Q: The target is 5-formyltetrahydrofolate cyclo-ligase from Deferribacterales.

Target sequence: MSKAALRKQMKEKRGSLPCSFVTEASDAICEKFLAEYKSAKRVLLYSDINNEVKTENLALQLMNGGTEVYLPKLKEGRLVTGPYNGGLQTGSYGVKEPIVIDDRTDFDVVAVPGLAFDSELFRLGYGGGFYDRLLPGLTLSVKAGLGYGFQIVGTVYREEHDFPLDALITENYIYRRSR

Starting minibinder: MRIEIEANFPPSARRLSEASKEAIRRRLRERGVDDGSFVATPDGESLRVEMDLGAGEVLDERAAFLRDMIREAQ

Backbone model:
Amino acid sequence: MSKAALRKQMKEKRGSLPCSFVTEASDAICEKFLAEYKSAKRVLLYSDINNEVKTENLALQLMNGGTEVYLPKLKEGRLVTGPYNGGLQTGSYGVKEPIVIDDRTDFDVVAVPGLAFDSELFRLGYGGGFYDRLLPGLTLSVKAGLGYGFQIVGTVYREEHDFPLDALITENYIYRRSR
Amino acid sequence: MRIEIEANFPPSARRLSEASKEAIRRRLRERGVDDGSFVATPDGESLRVEMDLGAGEVLDERAAFLRDMIREAQ
């Protein structure tokens, strides 16, 4: 199987998820994220689309606890960042994005979406390479993937230059690299 | 690669007796998992285990027995 075939398979599986499963799994993942990273001062999340793990409740709960929450915006081929509480607008394909952009990179934790994840915590993204270009520059941040258990596979066909995550949170478990 | 896996107990089992904890530890040892511990959380306890996983192994399948053990920890 190739990266392209795996992306297609995972998009189809994710697209067929019942709304109740997405809601329940997202709530479980949110609970685990909060328990693990509640003391973070600044967190980068993402705006979910197409049955990705939902992040709105997580963002609201983090902010209620005093955490600064940021969201990405795609600008000229790269992800820039801006604060959630600076206001949101609807961007391309209905994705919420920050209105105010200050492009900070000093996050304690970054929530990372993906189509698949393997046992070495490499992830398969959507093919645009946006997180692959963002993550290496976030050297002080914990990179936490958010995904469902079915998205864990034997291989994501990672390449030598791919960047692994530090953790993966699913509805069932938290997985962390030991070290 | 060594991976730490953390599993939360369900609300009905978030306070475990020492007998239940010992039963879980015995089941882990039977599976060759020596590095299990119980960690306090705001809502009760979690089980943390460490496993060696190779390339090509599927994390969720290797961790599936934890759900059975947690369910049985009454």

A: All structures and binding changes here are computed predictions, not measurements.

Q: How would binding shift if the binder took on F9Y and E50D?

A: It would probably not shift much, so the starting design remains the incumbent. Binder loop position 9 has no steady target contact with either ring. On the third strand, Glu50 grazes the target's Ser178, while the shorter Asp50 hydrogen-bonds to it. The binder's Asn8 also settles against the target's Lys32, without evident benefit.

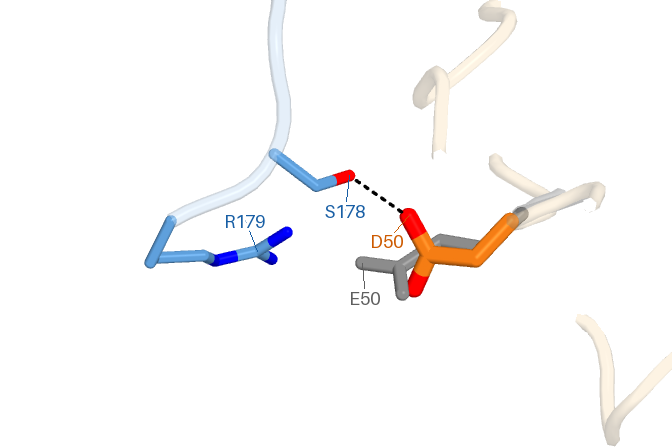
E50D near the target's Ser178 and Arg179, with the old side chain gray, the new one orange and target residues blue. Only one of the repeated predictions is pictured each time, with dashes for its possible hydrogen bonds; the text goes by what most predictions agree on, which may be fewer bonds.

Q: Does the variant with E57D and V58P outperform the incumbent?

A: No, it is predicted to underperform, and its placement is uncertain. In the incumbent's loop, Glu57 only brushes the target, but Val58 packs against target residues Ile152 and Val153. Proline may disturb that fit, though this step cannot separate the mutations.

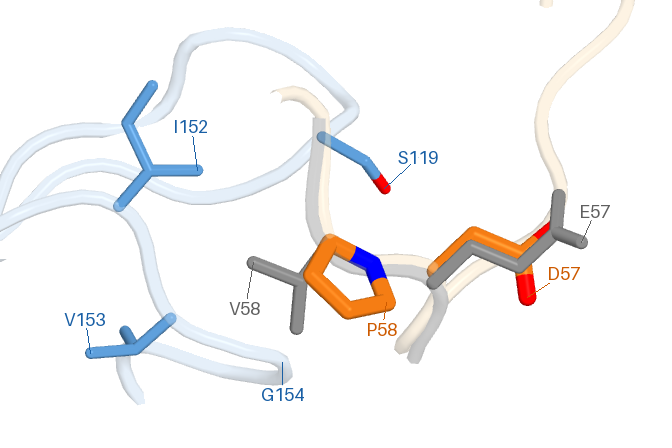
E57D and V58P with the target's Ser119, Ile152, Val153 and Gly154.

Q: State how L53I alters the interaction.

A: The predicted interaction is greatly enhanced, making this the new incumbent. Leucine and isoleucine at this third-strand position both just skim the target's Ser119, so contacts do not explain the gain. Side chains that branch near the backbone suit strands, and isoleucine may steady the binder's fold.

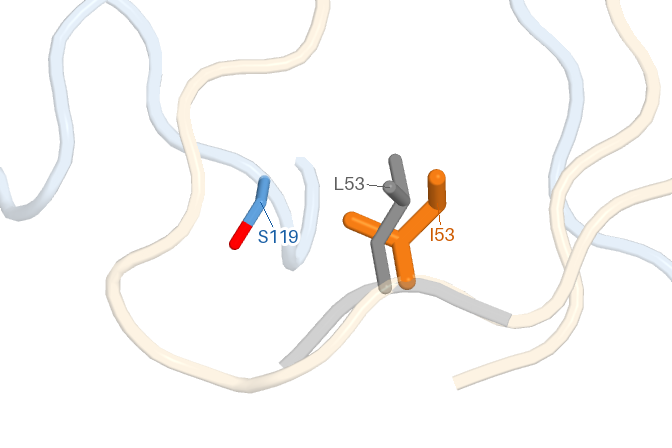
L53I beside the target's Ser119.

Q: How does V58P alone change affinity?

A: It probably lowers it. Valine's packing on the target's Ile152 and Val153 fades to a light touch, and the binder's Arg67 stops packing on the target's Asn172. Proline restricts the backbone and may keep the loop from settling onto this hydrophobic patch.

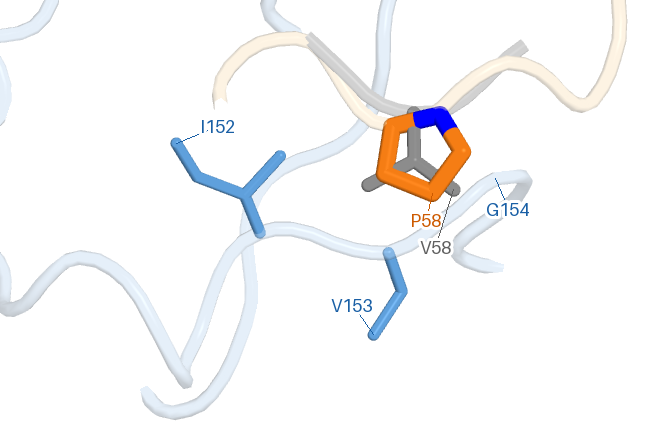
V58P with the target's Ile152, Val153 and Gly154.

Q: Do I5Y and A7V together strengthen or weaken the complex?

A: They are predicted to weaken it greatly, leaving no dependable binding arrangement. Both sit on the binder's first strand, which pairs with a target strand. Ile5 normally rests against the target's Tyr173 and Tyr175, and Ala7 against Tyr173. Larger side chains may crowd those rings, but either mutation could be responsible.

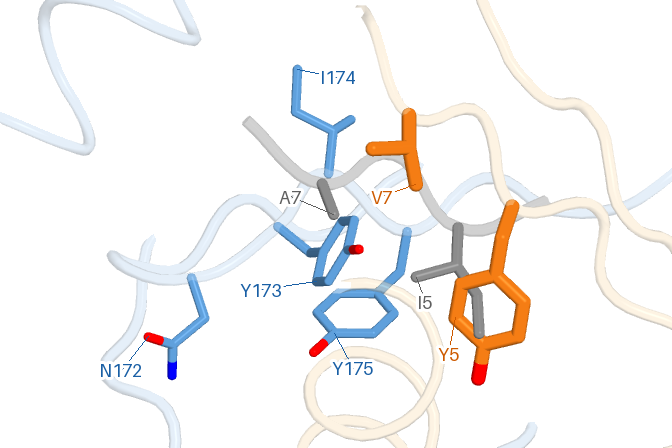
I5Y and A7V along the target's Asn172, Tyr173, Ile174 and Tyr175.

Q: Tell me whether E57D alone leaves binding better or worse.

A: Neither; predicted binding is about equal, and the incumbent stays. Both acidic side chains only graze the target's Ser119, Val153 and Gly154. This suggests that proline drove the loss when E57D and V58P came together.

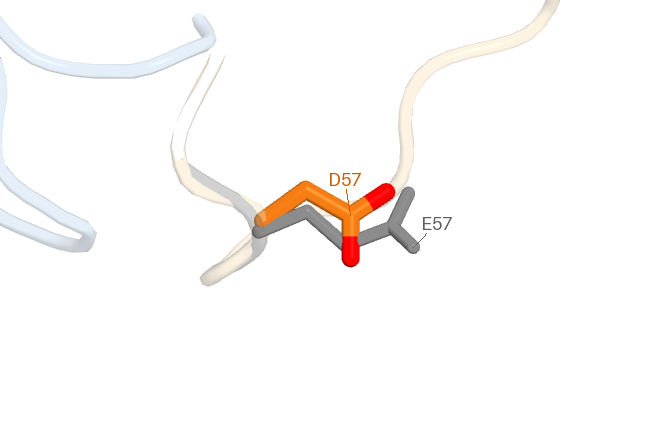
E57D, with no target residue close enough to be drawn.

Q: How would binding shift with L66P?

A: It would likely weaken sharply, and the binder has no reliable placement. Leu66, in the second helix, packs on the target's Tyr173. Proline lacks the backbone NH needed for helical hydrogen bonding, so it may distort a helix that supplies much of the interface.

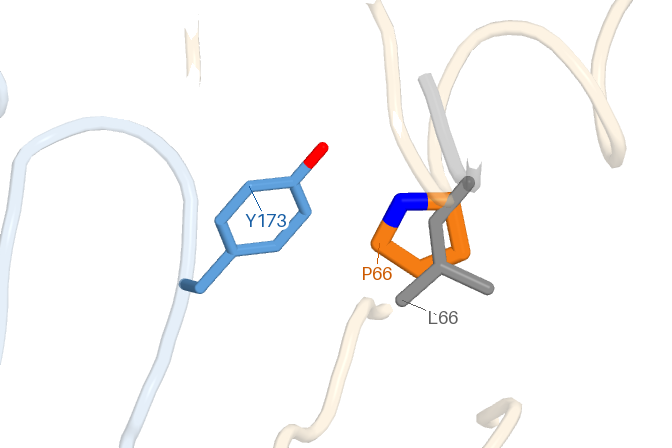
L66P beside the target's Tyr173.

Q: Does the E50L variant outperform the incumbent?

A: No, they are predicted to perform alike, so Glu50 stays. Leucine, like glutamate, makes only glancing contact with the target's Ser178. This peripheral position seems to tolerate acidic and hydrophobic side chains.

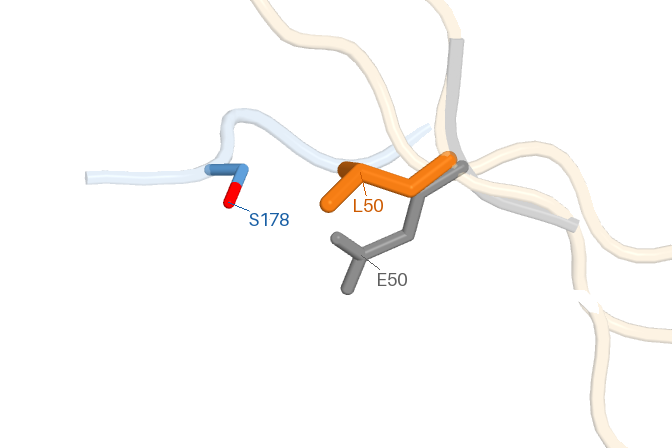
E50L near the target's Ser178.

Q: State how A63N and R67H alter the interaction.

A: The modelled interaction is greatly diminished. In the second helix, Ala63 packs on the target's Tyr173 and hydrogen-bonds to it through the backbone. Asn63 keeps the packing but bonds to the target's Tyr175 instead. Arg67 bonds to the target's Asn172 and packs on it and Tyr173, whereas His67 offers only a backbone hydrogen bond to Tyr173. Lost reach at 67 or extra polar bulk at 63 could account for the drop.

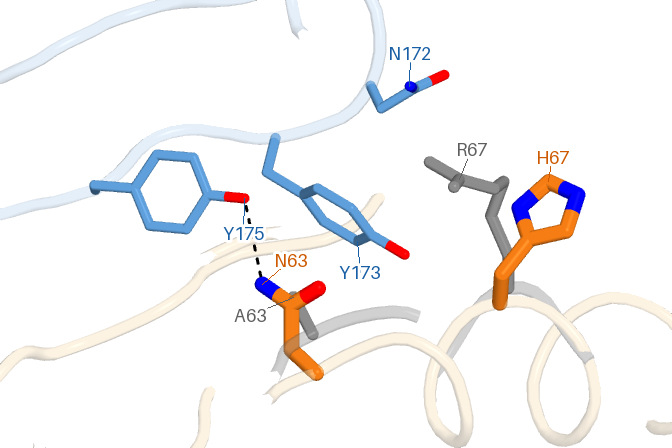
A63N and R67H with the target's Asn172, Tyr173 and Tyr175.

Q: How do N8P and V33I change affinity?

A: They probably raise it, and both join L53I in the new incumbent. At the end of the first strand, Pro8 packs on the target's Lys32, which Asn8 only brushed. Loop position 33 has no steady target contact before or after. The binder's Pro42 now meets the target's Ala35, and its Asp60 gains packing on Tyr173 and a backbone hydrogen bond to Tyr175, while its Leu66 leaves Tyr173. The binder may be seating itself differently, but neither mutation can be credited alone.

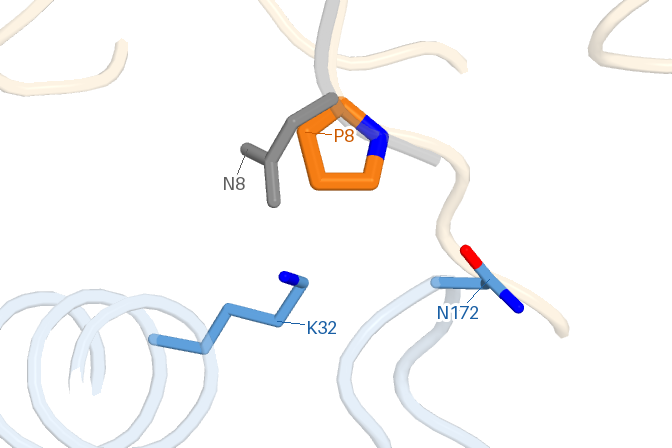
N8P with the target's Lys32 and Asn172.

Q: Do E57M and V58P strengthen or weaken the complex?

A: They are predicted to weaken it greatly, with no trustworthy placement to inspect. They replace the lightly touching Glu57 and the Val58 that packs on the target's Ile152 and Val153. Proline is the familiar suspect, though methionine may add to the loss.

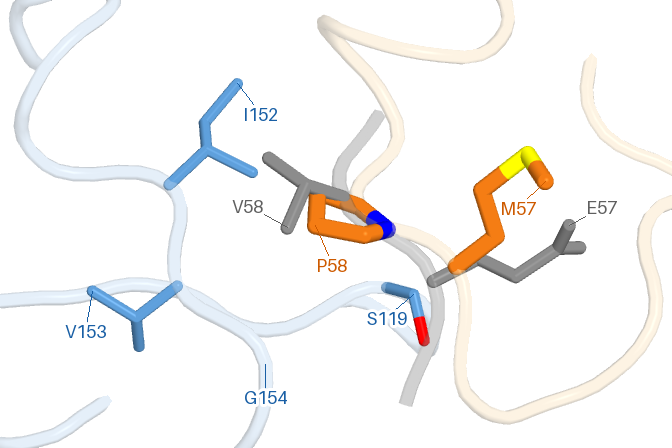
E57M and V58P with the target's Ser119, Ile152, Val153 and Gly154.

Q: Tell me whether V58P alone leaves this incumbent binding better or worse.

A: Worse, by prediction. Pro58 holds no steady contact with the target. The binder's Asp60 also loses its backbone hydrogen bond to the target's Tyr175, and its Arg67 stops packing on Asn172. The disturbance appears to spread from the loop into the adjoining helix.

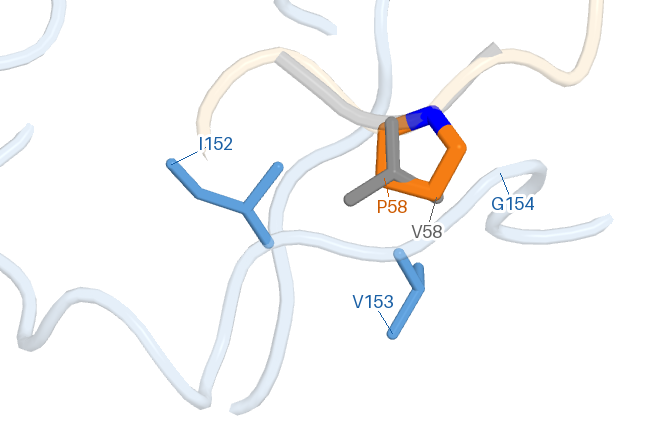
V58P with the target's Ile152, Val153 and Gly154.

Q: How would binding shift with E6Q and F9Y?

A: It would likely weaken. Gln6 keeps the first strand's backbone pairing and packing with the target's Ile174, but Glu6's salt bridge to the target's Arg176 becomes an ordinary hydrogen bond. That bridge may matter more than relieving repulsion from the target's nearby Glu36. Tyr9 again has no steady contact, so E6Q is the likelier cause, although it is not isolated.

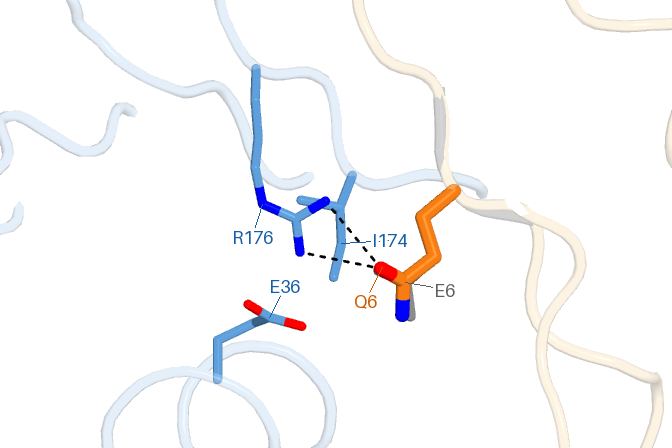
E6Q with the target's Glu36, Ile174 and Arg176.

Q: Does the L59F variant outperform the incumbent?

A: No, it is predicted to underperform badly. Leu59, in the second helix, nestles against the target's Ser119, Ile152 and Tyr175. Phenylalanine keeps those partners and also reaches Asp118, Leu121 and Leu168. However, the binder's Asp60 loses its Tyr173 packing and backbone bond to Tyr175, and its Ala63 leaves Tyr175. Despite new contacts elsewhere, the larger ring may wedge the helix out of position.

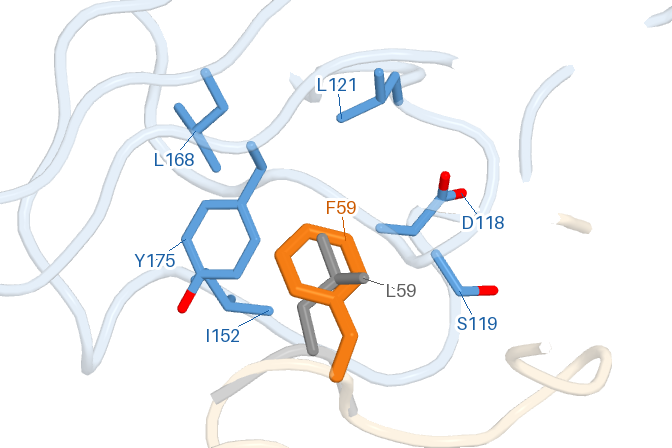
L59F among the target's Asp118, Ser119, Leu121, Ile152, Leu168 and Tyr175.

Q: State how L59R and D60Y alter the interaction.

A: The predicted interaction is greatly diminished, and the binder's position is uncertain. Arginine brings length and charge to leucine's largely hydrophobic site. Tyrosine replaces a compact aspartate that hydrogen-bonds to the target's Tyr175 and packs on Ile152 and Tyr173. Either could spoil the fit.

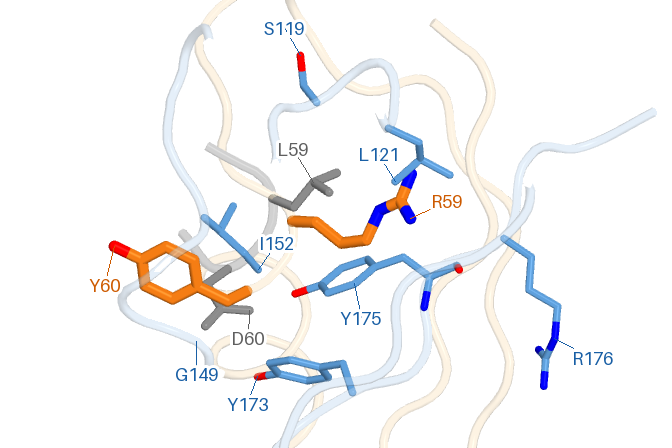
L59R and D60Y laid onto the earlier design's pose, with target residues including Leu121, Ile152, Tyr173 and Tyr175.

Q: How do R2K and R48W change affinity?

A: They probably lower it greatly. On the first strand, Lys2 retains Arg2's backbone pairing with the target's Ser178 but loses the packing. On the third, Trp48 removes a positive charge near the target's Arg176 and packs on it and Ile174. Yet the binder's Glu6 loses its salt bridge to Arg176, and its Pro42 leaves the target's Ala35. Tryptophan may displace that bridge, though the mutations are not separated.

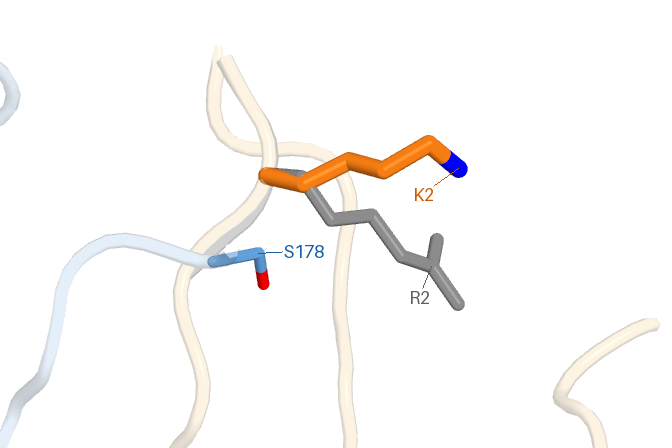
R2K beside the target's Ser178.

Q: Which design is best overall?

A: The incumbent carrying N8P, V33I and L53I, which has a confidently modelled interface and is predicted to bind far better than the start.

Its sequence: MRIEIEAPFPPSARRLSEASKEAIRRRLRERGIDDGSFVATPDGESLRVEMDIGAGEVLDERAAFLRDMIREAQ

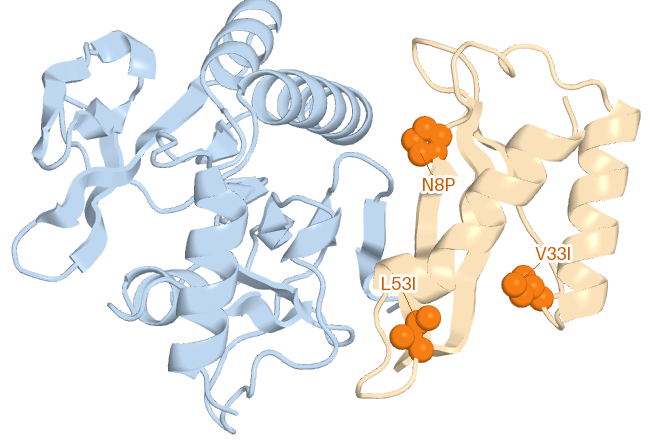
The final complex, with the target pale blue, the binder pale orange and side chains that differ from the start as orange spheres.

Q: What does this target want from a binder?

A: The predictions favor a strand whose backbone, at binder positions 2, 4 and 6, pairs with the target's Ser178, Arg176 and Ile174. Glutamates at 4 and 6 complement Arg176, while Ile3, Ile5 and the small Ala7 cover the target's Leu121, Tyr175 and Tyr173.

Alongside, they favor the binder's Val58 and Leu59 against the target's Ile152, followed by an intact helix with a compact hydrogen-bonding Asp60, a small Ala63 and a long Arg67 reaching the target's Asn172. Isoleucine is favored at binder position 53, as is Pro8 together with Ile33. Positions 50 and 57 show some tolerance.

They disfavor proline at binder positions 58 and 66 and phenylalanine at 59. Less certainly, since the evidence comes from paired mutations, they disfavor extra bulk against the target's tyrosines and losing the salt bridge from the binder's Glu6.